# Substitutions in a minibinder against ribosomal protein bS6

The starting design is a helical minibinder of 86 residues that lies across the beta sheet of its target, the small ribosomal subunit protein bS6 from Eubacteriales. All structures and outcomes here are computed predictions, untested by experiment.

Target sequence: MKKYEAMYVFYPETSEEARNKFLDRIKSVIEAQEGKVTNTDDWGLRKLAYQIKFKTEGYYFLMNFEAEEAVILELTRIARITDVLLRHMIVTDEDK

Starting design: MSEEEEKKIKKQFIKEIKELGRKYIKNKKLRKVFAEQFDDVETLEELLITLQFLYDYFAGVLGGDYKEMVKVLKRYYEEVAEILNQ

Backbone model:
């Protein structure tokens, strides 16, 4: 088990229901492989300091979890194929 | 600007940003993940979104030891934003 940190950025127009559905799926994948979510931090909507015409707002969600390395491959696959995420990133806690 | 000019500017900025990432991000795994965030960037608009995201992570989550990288991300964000607002 290693410690990981994921930041997920949802499109701002994504409903709370759609966000929760995605996050529940991520948590289920972690738990199915004997992992656990250790912390969540809901940042909510964030806006750029500078306005631009392309609306770069997003809903930011930070999650810390413990999992086997193979789980990261599955989480990355799910994040790449979903239609609710603007960005995502997973790093190991050893990066601290 | 033309599509060709945009692609050249994007490519040059990503090259410079990755080079500065190698300088200021000492942790090898974080440096790799950082560089990978640019793999799917096709436009300056997508570059701007990526820079905002990385800025928020480095400034909001990592903090302290990454102040130089935060400055780099802010600088390139502002340059890309200026080009897009012309």
């Amino acid at each position: 088990m290693k410690k990981y940190e994921a930041m997920y950025v949802f499109y701002p127009e994504t409903s709370e229901e759609a966000r929760n559905k995605f996050l529940d799926r991520i948590k289920s994948v972690i738990e199915a492989q004997e992992g656990k979510v250790t912390n969540t931090d809901d940042w909510g909507l964030r806006k750029l300091a500078y306005q631009i015409k392309f609306k770069t707002e997003g809903y930011y969600f930070l999650m810390n979890f413990e999992a086997e390395e193979a789980v990261i491959l599955e989480l990355t696959r799910i994040a790449r194929i979903t239609d609710v995420l603007l960005r995502h990133m997973i790093v190991t806690d050893e990066d601290k | 600007m033309s599509e060709e000019e945009e692609k050249k500017i994007k490519k040059q900025f990503i090259k410079e940003i990755k080079e500065l990432g190698r300088k200021y991000i000492k942790n090898k795994k974080l440096r790799k993940v950082f560089a990978e965030q640019f793999d799917d960037v096709e436009t300056l608009e997508e570059l701007l979104i990526t820079l905002q995201f990385l800025y928020d992570y480095f400034a909001g989550v990592l903090g302290g030891d990454y102040k130089e990288m935060v400055k780099v991300l802010k600088r390139y964000y502002e340059e890309v934003a200026e080009i897009l607002n012309q």

Binder helix 3 forms the middle of the interface, setting Ile49, Phe53, Tyr57 and Val61 against the sheet, while its Asp56 pairs with target Arg46 and Tyr60. Helix 2 runs past target Met89 and Val91, and binder Gln37 and Asp40 engage target Arg87. Helix 4 reaches the target loop around Leu48.

## F53A

The F53A mutant, modelled in complex with the target, is seemingly no different as a binder from the starting design. Binder Phe53, in helix 3, rests against target Met7, Val9, Arg87, His88 and Met89; alanine reaches only Arg87. New contacts may compensate, as binder Leu30 and Tyr57 meet target Val91 and binder Thr50 meets target Arg87. Phe53 stays.

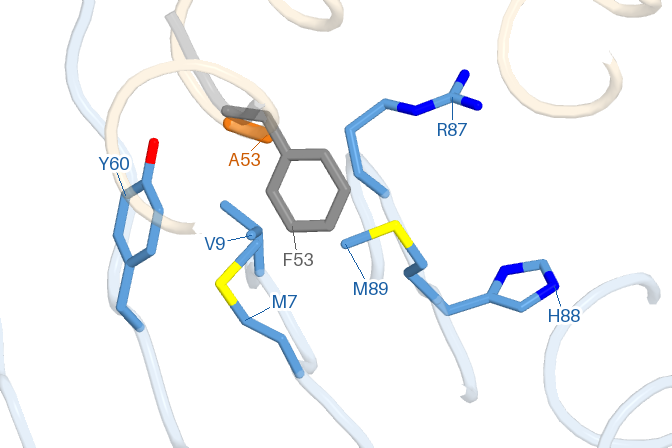
F53A, with the old side chain gray, the new one orange, and target residues including Met7, Arg87 and Met89 blue. Throughout, dashed lines are the polar contacts of just the one model drawn; some don't hold up in repeat predictions, and the text doesn't count them.

## E45Q

Predicted binding to the target under E45Q is preserved. Binder Glu45, in helix 3, leans on target Phe54, whereas the uncharged glutamine finds no lasting partner. Neither the charge nor this contact appears to matter much, and the starting design is retained.

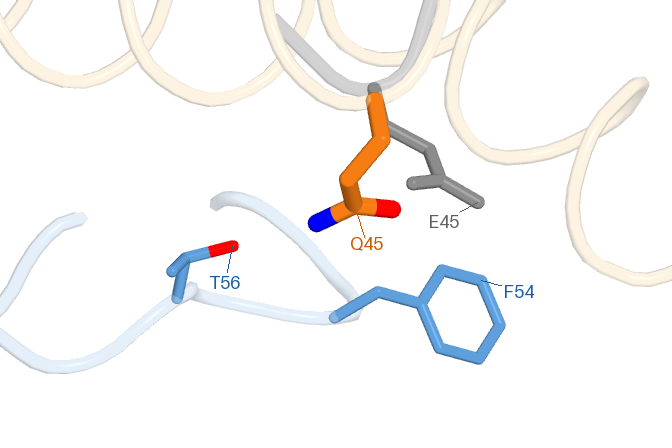
E45Q beside target Phe54 and Thr56.

## D40H

Once D40H is made, the modelled interaction with the target is undermined. Asp40, in a binder loop, forms a salt bridge with target Arg87 that histidine cannot replace. That arginine also leaves binder Ile49 and hydrogen-bonds to binder Thr50, while binder Asn85 bonds to the backbone of target Gln51. These new bonds apparently do not repay the lost charge pair, so Asp40 stays.

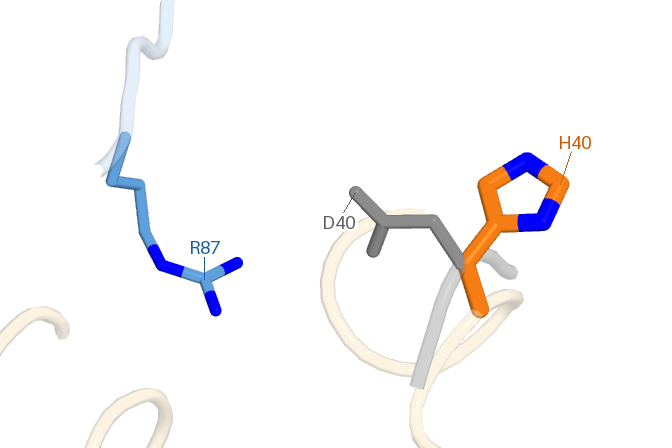
D40H beside target Arg87.

## E45K

For mutant E45K, predicted target affinity is similar to that of the best design so far. Lysine lies against target Phe54 as glutamate does, plausibly through the hydrocarbon part of its side chain. Along with E45Q, this suggests a position indifferent to charge. The substitution is not kept.

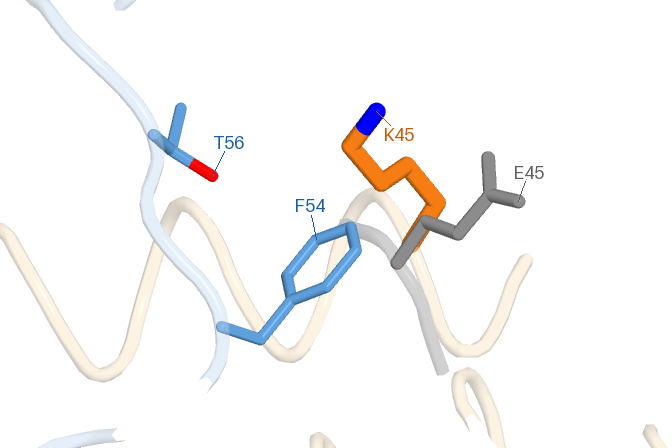
E45K with target Phe54 and Thr56.

## F53D

The F53D mutant, modelled with the target, is seemingly a far weaker binder and is dropped. It cannot be placed reliably, so there are no new contacts to compare with those of binder Phe53. Since alanine is tolerated, the likely problem is the cost of burying a charge beside target Met7, Val9 and Met89.

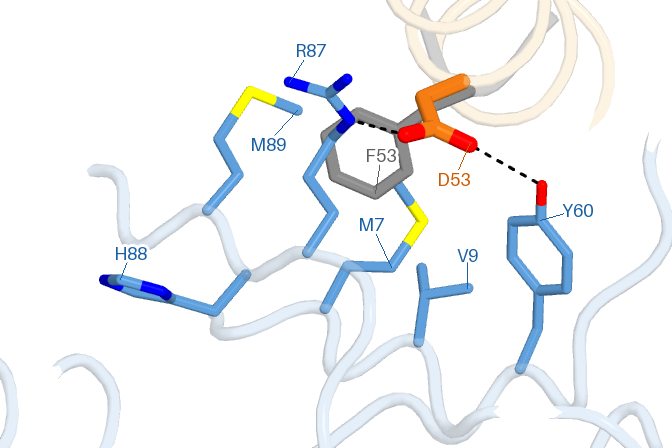
F53D among target residues including Met7, Val9 and Met89.

## F53R

Computed binding under F53R is severely impaired. Replacing the binder's ring with arginine again leaves no trustworthy arrangement of the complex. Both signs of charge fare badly, which suggests that this largely nonpolar patch of sheet cannot replace the water a charged group must shed. Phe53 is retained.

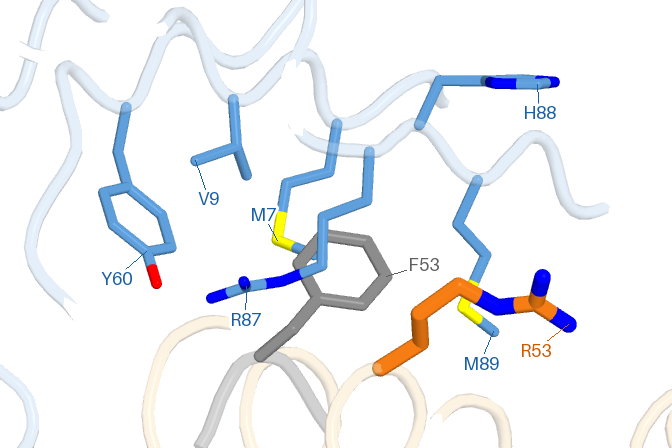
F53R near target Met7, Val9, Arg87 and Met89.

## F53Y

Once F53Y is made, the predicted interaction is weakened. Tyrosine keeps target Met7, Val9 and Arg87 as neighbours but exchanges His88 and Met89 for Tyr60, and binder Gln37 loses a hydrogen bond to target Arg87. The added hydroxyl probably shifts the ring to a less favorable seat. The starting design remains the best so far.

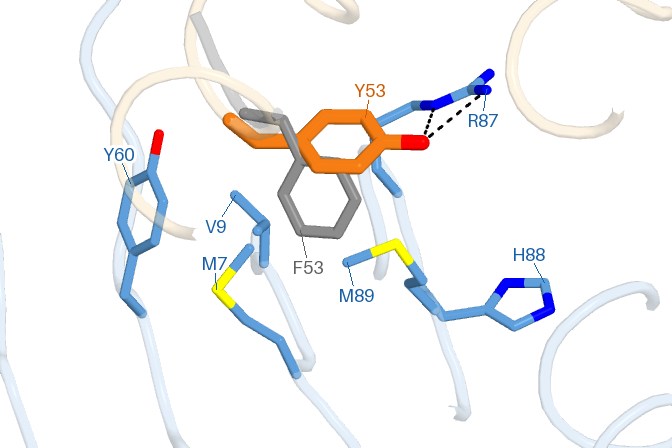
F53Y with target Met7, Val9, Tyr60 and Arg87.

## F34M

Mutant F34M has a higher predicted affinity than the best design so far. Neither phenylalanine nor methionine at this helix 2 position holds a target contact, so the effect seems indirect. Binder Gln37 gains a hydrogen bond to the backbone of target His88, and binder Tyr66 now meets target Lys96. The flexible methionine may let helix 2 settle better against the sheet. F34M is carried forward.

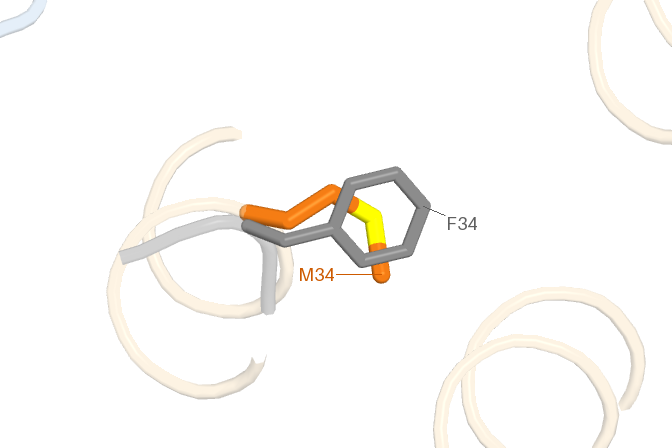
F34M, with no target residue near enough to be drawn.

## Y57W

Modelled in the complex, the Y57W mutant is seemingly a much weaker binder than the F34M design. Binder Tyr57, in helix 3, hydrogen-bonds to target Glu5 and lies against Met7 and Met89. Tryptophan adds target Ala6 and Val91 but gives up that bond. Binder Gln37 and Ile49 also lose contacts with target Arg87, and binder Phe53 leaves target His88. The larger ring probably disturbs the surrounding fit, and Tyr57 stays.

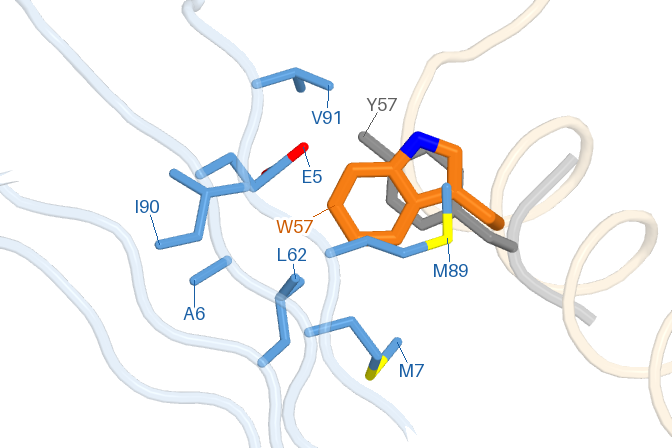
Y57W among target Glu5, Ala6, Met7, Met89 and Val91.

## I49F

Predicted binding under I49F is impaired. Binder Ile49, in helix 3, fits against target Thr56, Leu86 and Arg87, and phenylalanine loses Thr56. Target Arg87 turns to binder Thr50 and gives up its salt bridge with binder Asp40, while contacts with target His88 and Lys96 also lapse. The ring may be too bulky for this site, and it is not kept.

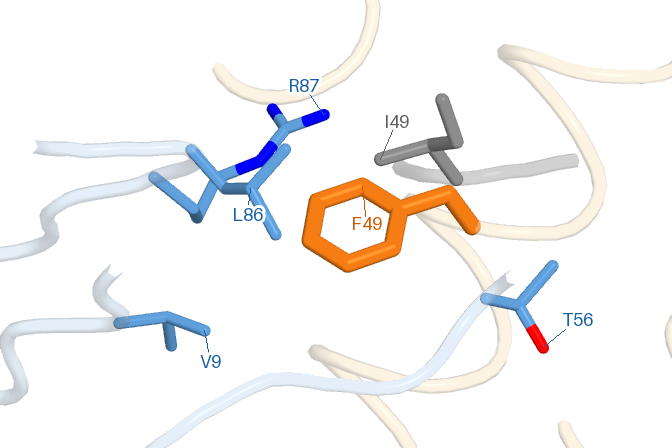
I49F beside target Val9, Thr56, Leu86 and Arg87.

## G60A

Once G60A is made, the computed interaction is preserved as in the best design so far. Binder Gly60, in helix 3, only grazes target Trp43. Alanine's methyl group makes firmer contact, but binder Val61 parts from target Leu62. Gain and loss may cancel, and Gly60 stays.

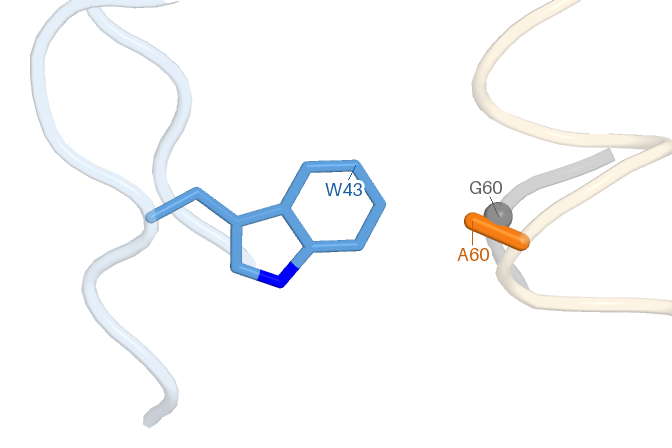
G60A next to target Trp43.

## Y66N

For mutant Y66N, expected affinity is lower than for the best design so far. Tyr66, in a binder loop, lies along target Lys96, while the shorter asparagine has no stable partner. An aromatic face suits the hydrocarbon stretch of a lysine, which may explain the loss. Tyr66 is retained.

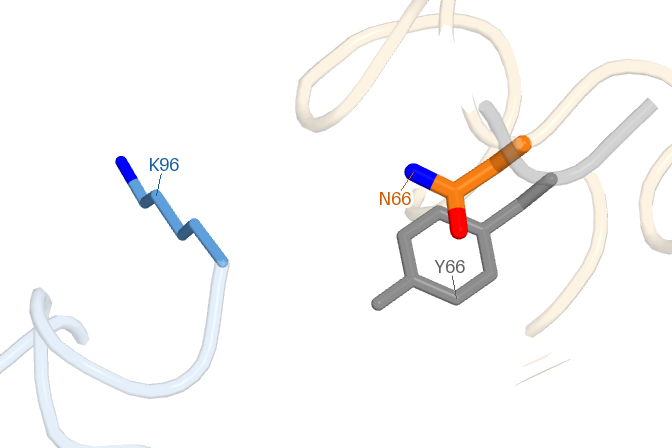
Y66N next to target Lys96.

## F53H

The F53H mutant, modelled with the target, appears to be a far weaker binder. Histidine leaves target Met7, His88 and Met89, sitting instead among Val9, Tyr60, Leu86 and Arg87. Binder Gln37 loses its hydrogen bonds to target Arg87 and His88. A polar ring seems a poor match for the methionines, and the substitution is dropped.

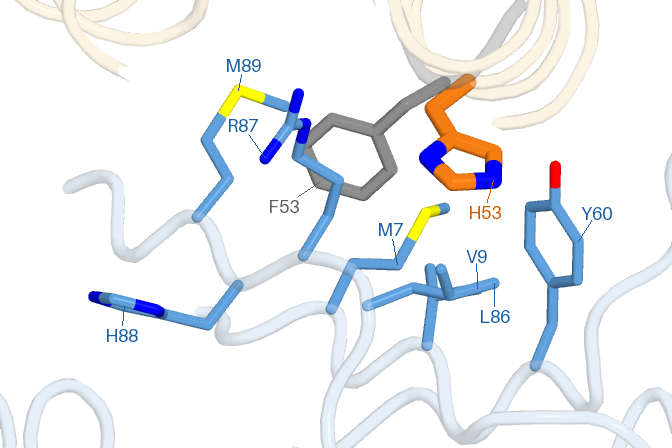
F53H among target Met7, Val9, Tyr60, Leu86 and Arg87.

## K29L

Modelled binding under K29L is impaired. Binder Lys29, in helix 2, sits near the like charge of target Lys2 but forms a salt bridge with target Asp95. Leucine merely brushes target Thr92 and Asp95. Losing the bridge seems to outweigh any relief from repulsion, so Lys29 stays.

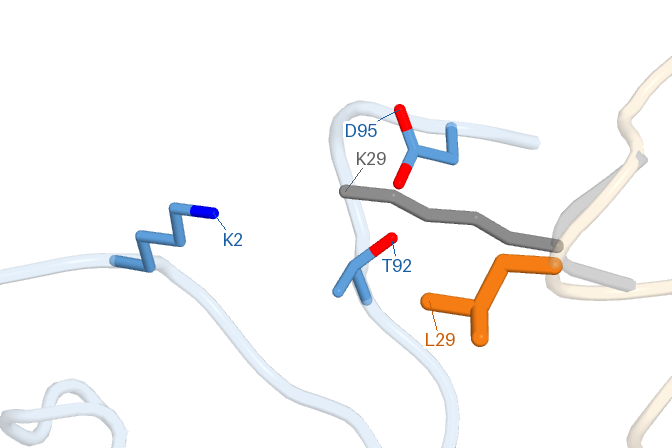
K29L with target Lys2, Thr92 and Asp95.

## F53Y with F34M present

Once F53Y is made in the F34M design, the predicted interaction is severely undermined. Tyrosine now touches only target Tyr60 and Arg87, away from the nonpolar patch that phenylalanine covers. Binder Gln37 loses its bonds to target Arg87 and His88, as it does with F53H, suggesting that a polar ring here unsettles helix 2 as well. The mutant is set aside.

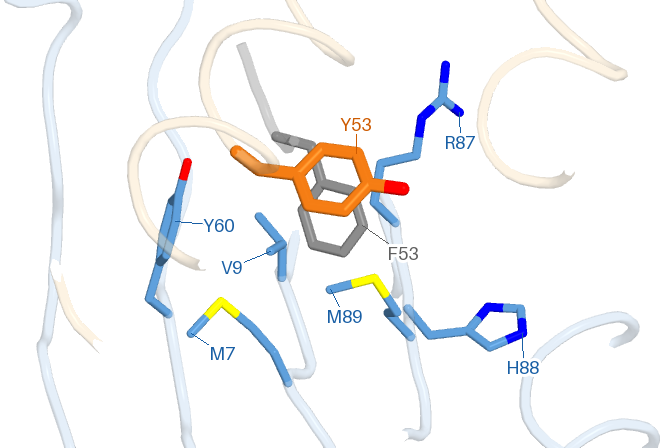
F53Y in the F34M design, near target Met7, Tyr60, Arg87 and Met89.

## N85F

Mutant N85F has a lower computed affinity than the best design so far. Binder Asn85, in helix 4, only skims target Lys53 and Phe54, whereas phenylalanine settles against Phe54. The contacts do not explain why this apparently suitable pairing fares worse. Asn85 stays.

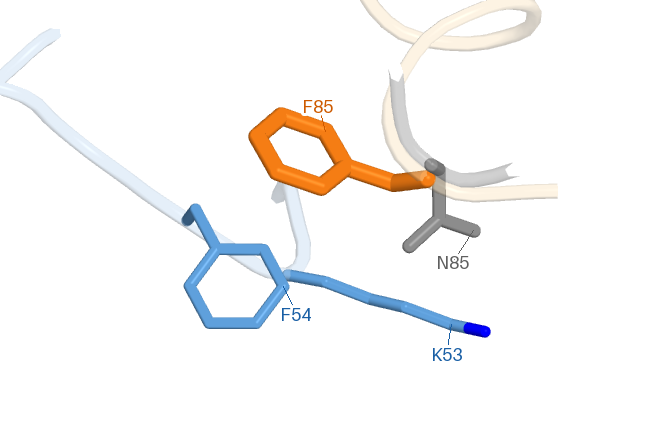
N85F beside target Lys53 and Phe54.

## T50V

The T50V mutant, modelled in complex with the target, is seemingly a stronger binder. Binder Thr50, in helix 3, hardly reaches target Arg87. Valine rests against it, and binder Leu30 and Tyr57 both gain contact with target Val91. Exchanging a hydroxyl for a methyl keeps the branched shape and probably suits the arginine's hydrocarbon stem. It also rules out the hydrogen bond from the threonine side chain that may draw this arginine aside in several poorer mutants. T50V is carried forward with F34M.

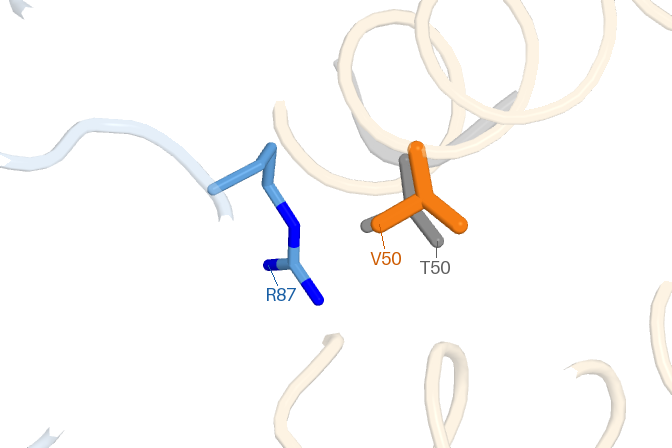
T50V next to target Arg87.

## E78K

Predicted binding under E78K is preserved relative to the design carrying F34M and T50V. Binder Glu78, in helix 4, touches target Tyr50 in the starting design but has no persistent partner by this stage, and neither does lysine. That probably explains why reversing the charge matters little. Glu78 stays.

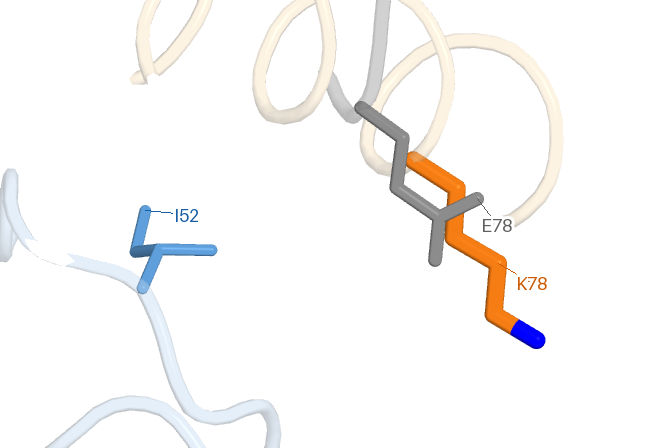
E78K near target Ile52.

## L48A

Once L48A is made in the binder, the modelled interaction remains much as in the best design so far. Neither leucine nor alanine at this helix 3 position engages the target steadily. Binder Glu45 regains contact with target Phe54, which again seems to count for little. The substitution is not kept.

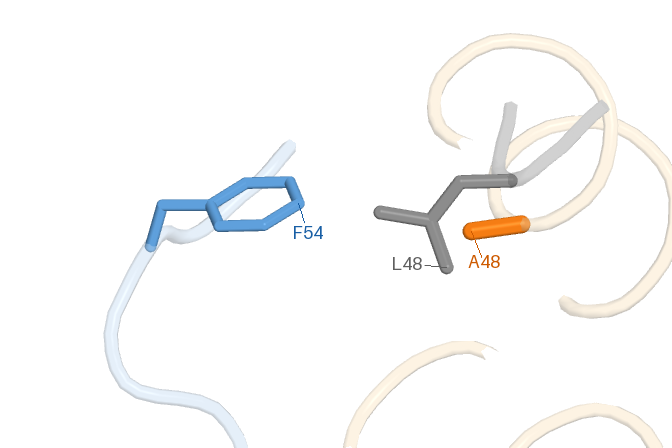
Binder substitution L48A near target Phe54.

## F34M and T50V together

The best design overall carries F34M and T50V. It is predicted to bind better than the starting design, with a confidently modelled interface.

Final design: MSEEEEKKIKKQFIKEIKELGRKYIKNKKLRKVMAEQFDDVETLEELLIVLQFLYDYFAGVLGGDYKEMVKVLKRYYEEVAEILNQ

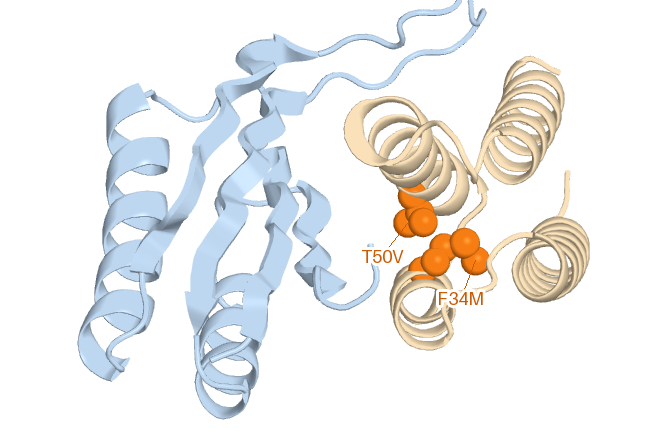
The whole final complex, with the target pale blue, the binder pale orange, and binder Met34 and Val50 as orange spheres.

## What this target wants from a binder

The predictions favor a nonpolar side chain at binder position 53, over target Met7, Val9 and Met89. Phenylalanine covers the patch and alanine is tolerated in the starting design, but the charges and polar rings tried are all costly. Nearby, the models prefer binder Tyr57, which bonds to target Glu5, and binder Ile49 to their bulkier replacements.

Target Arg87 appears best served by both polar and nonpolar partners: binder Asp40 for its charge, Gln37 for hydrogen bonds, and Ile49 and Val50 for close packing. At the edge, the predictions favor binder Lys29 near the target's acidic tail and tyrosine over asparagine at binder position 66, although the favorable contacts of these residues do not persist in the final model. Binder Met34 helps without directly engaging the target.

Binder positions 45, 48, 60 and 78 tolerate the substitutions tried, with no predicted gain. The changes to avoid are polarity at 53, larger rings at 49 and 57, loss of the charge at 29 or 40, and phenylalanine at 85.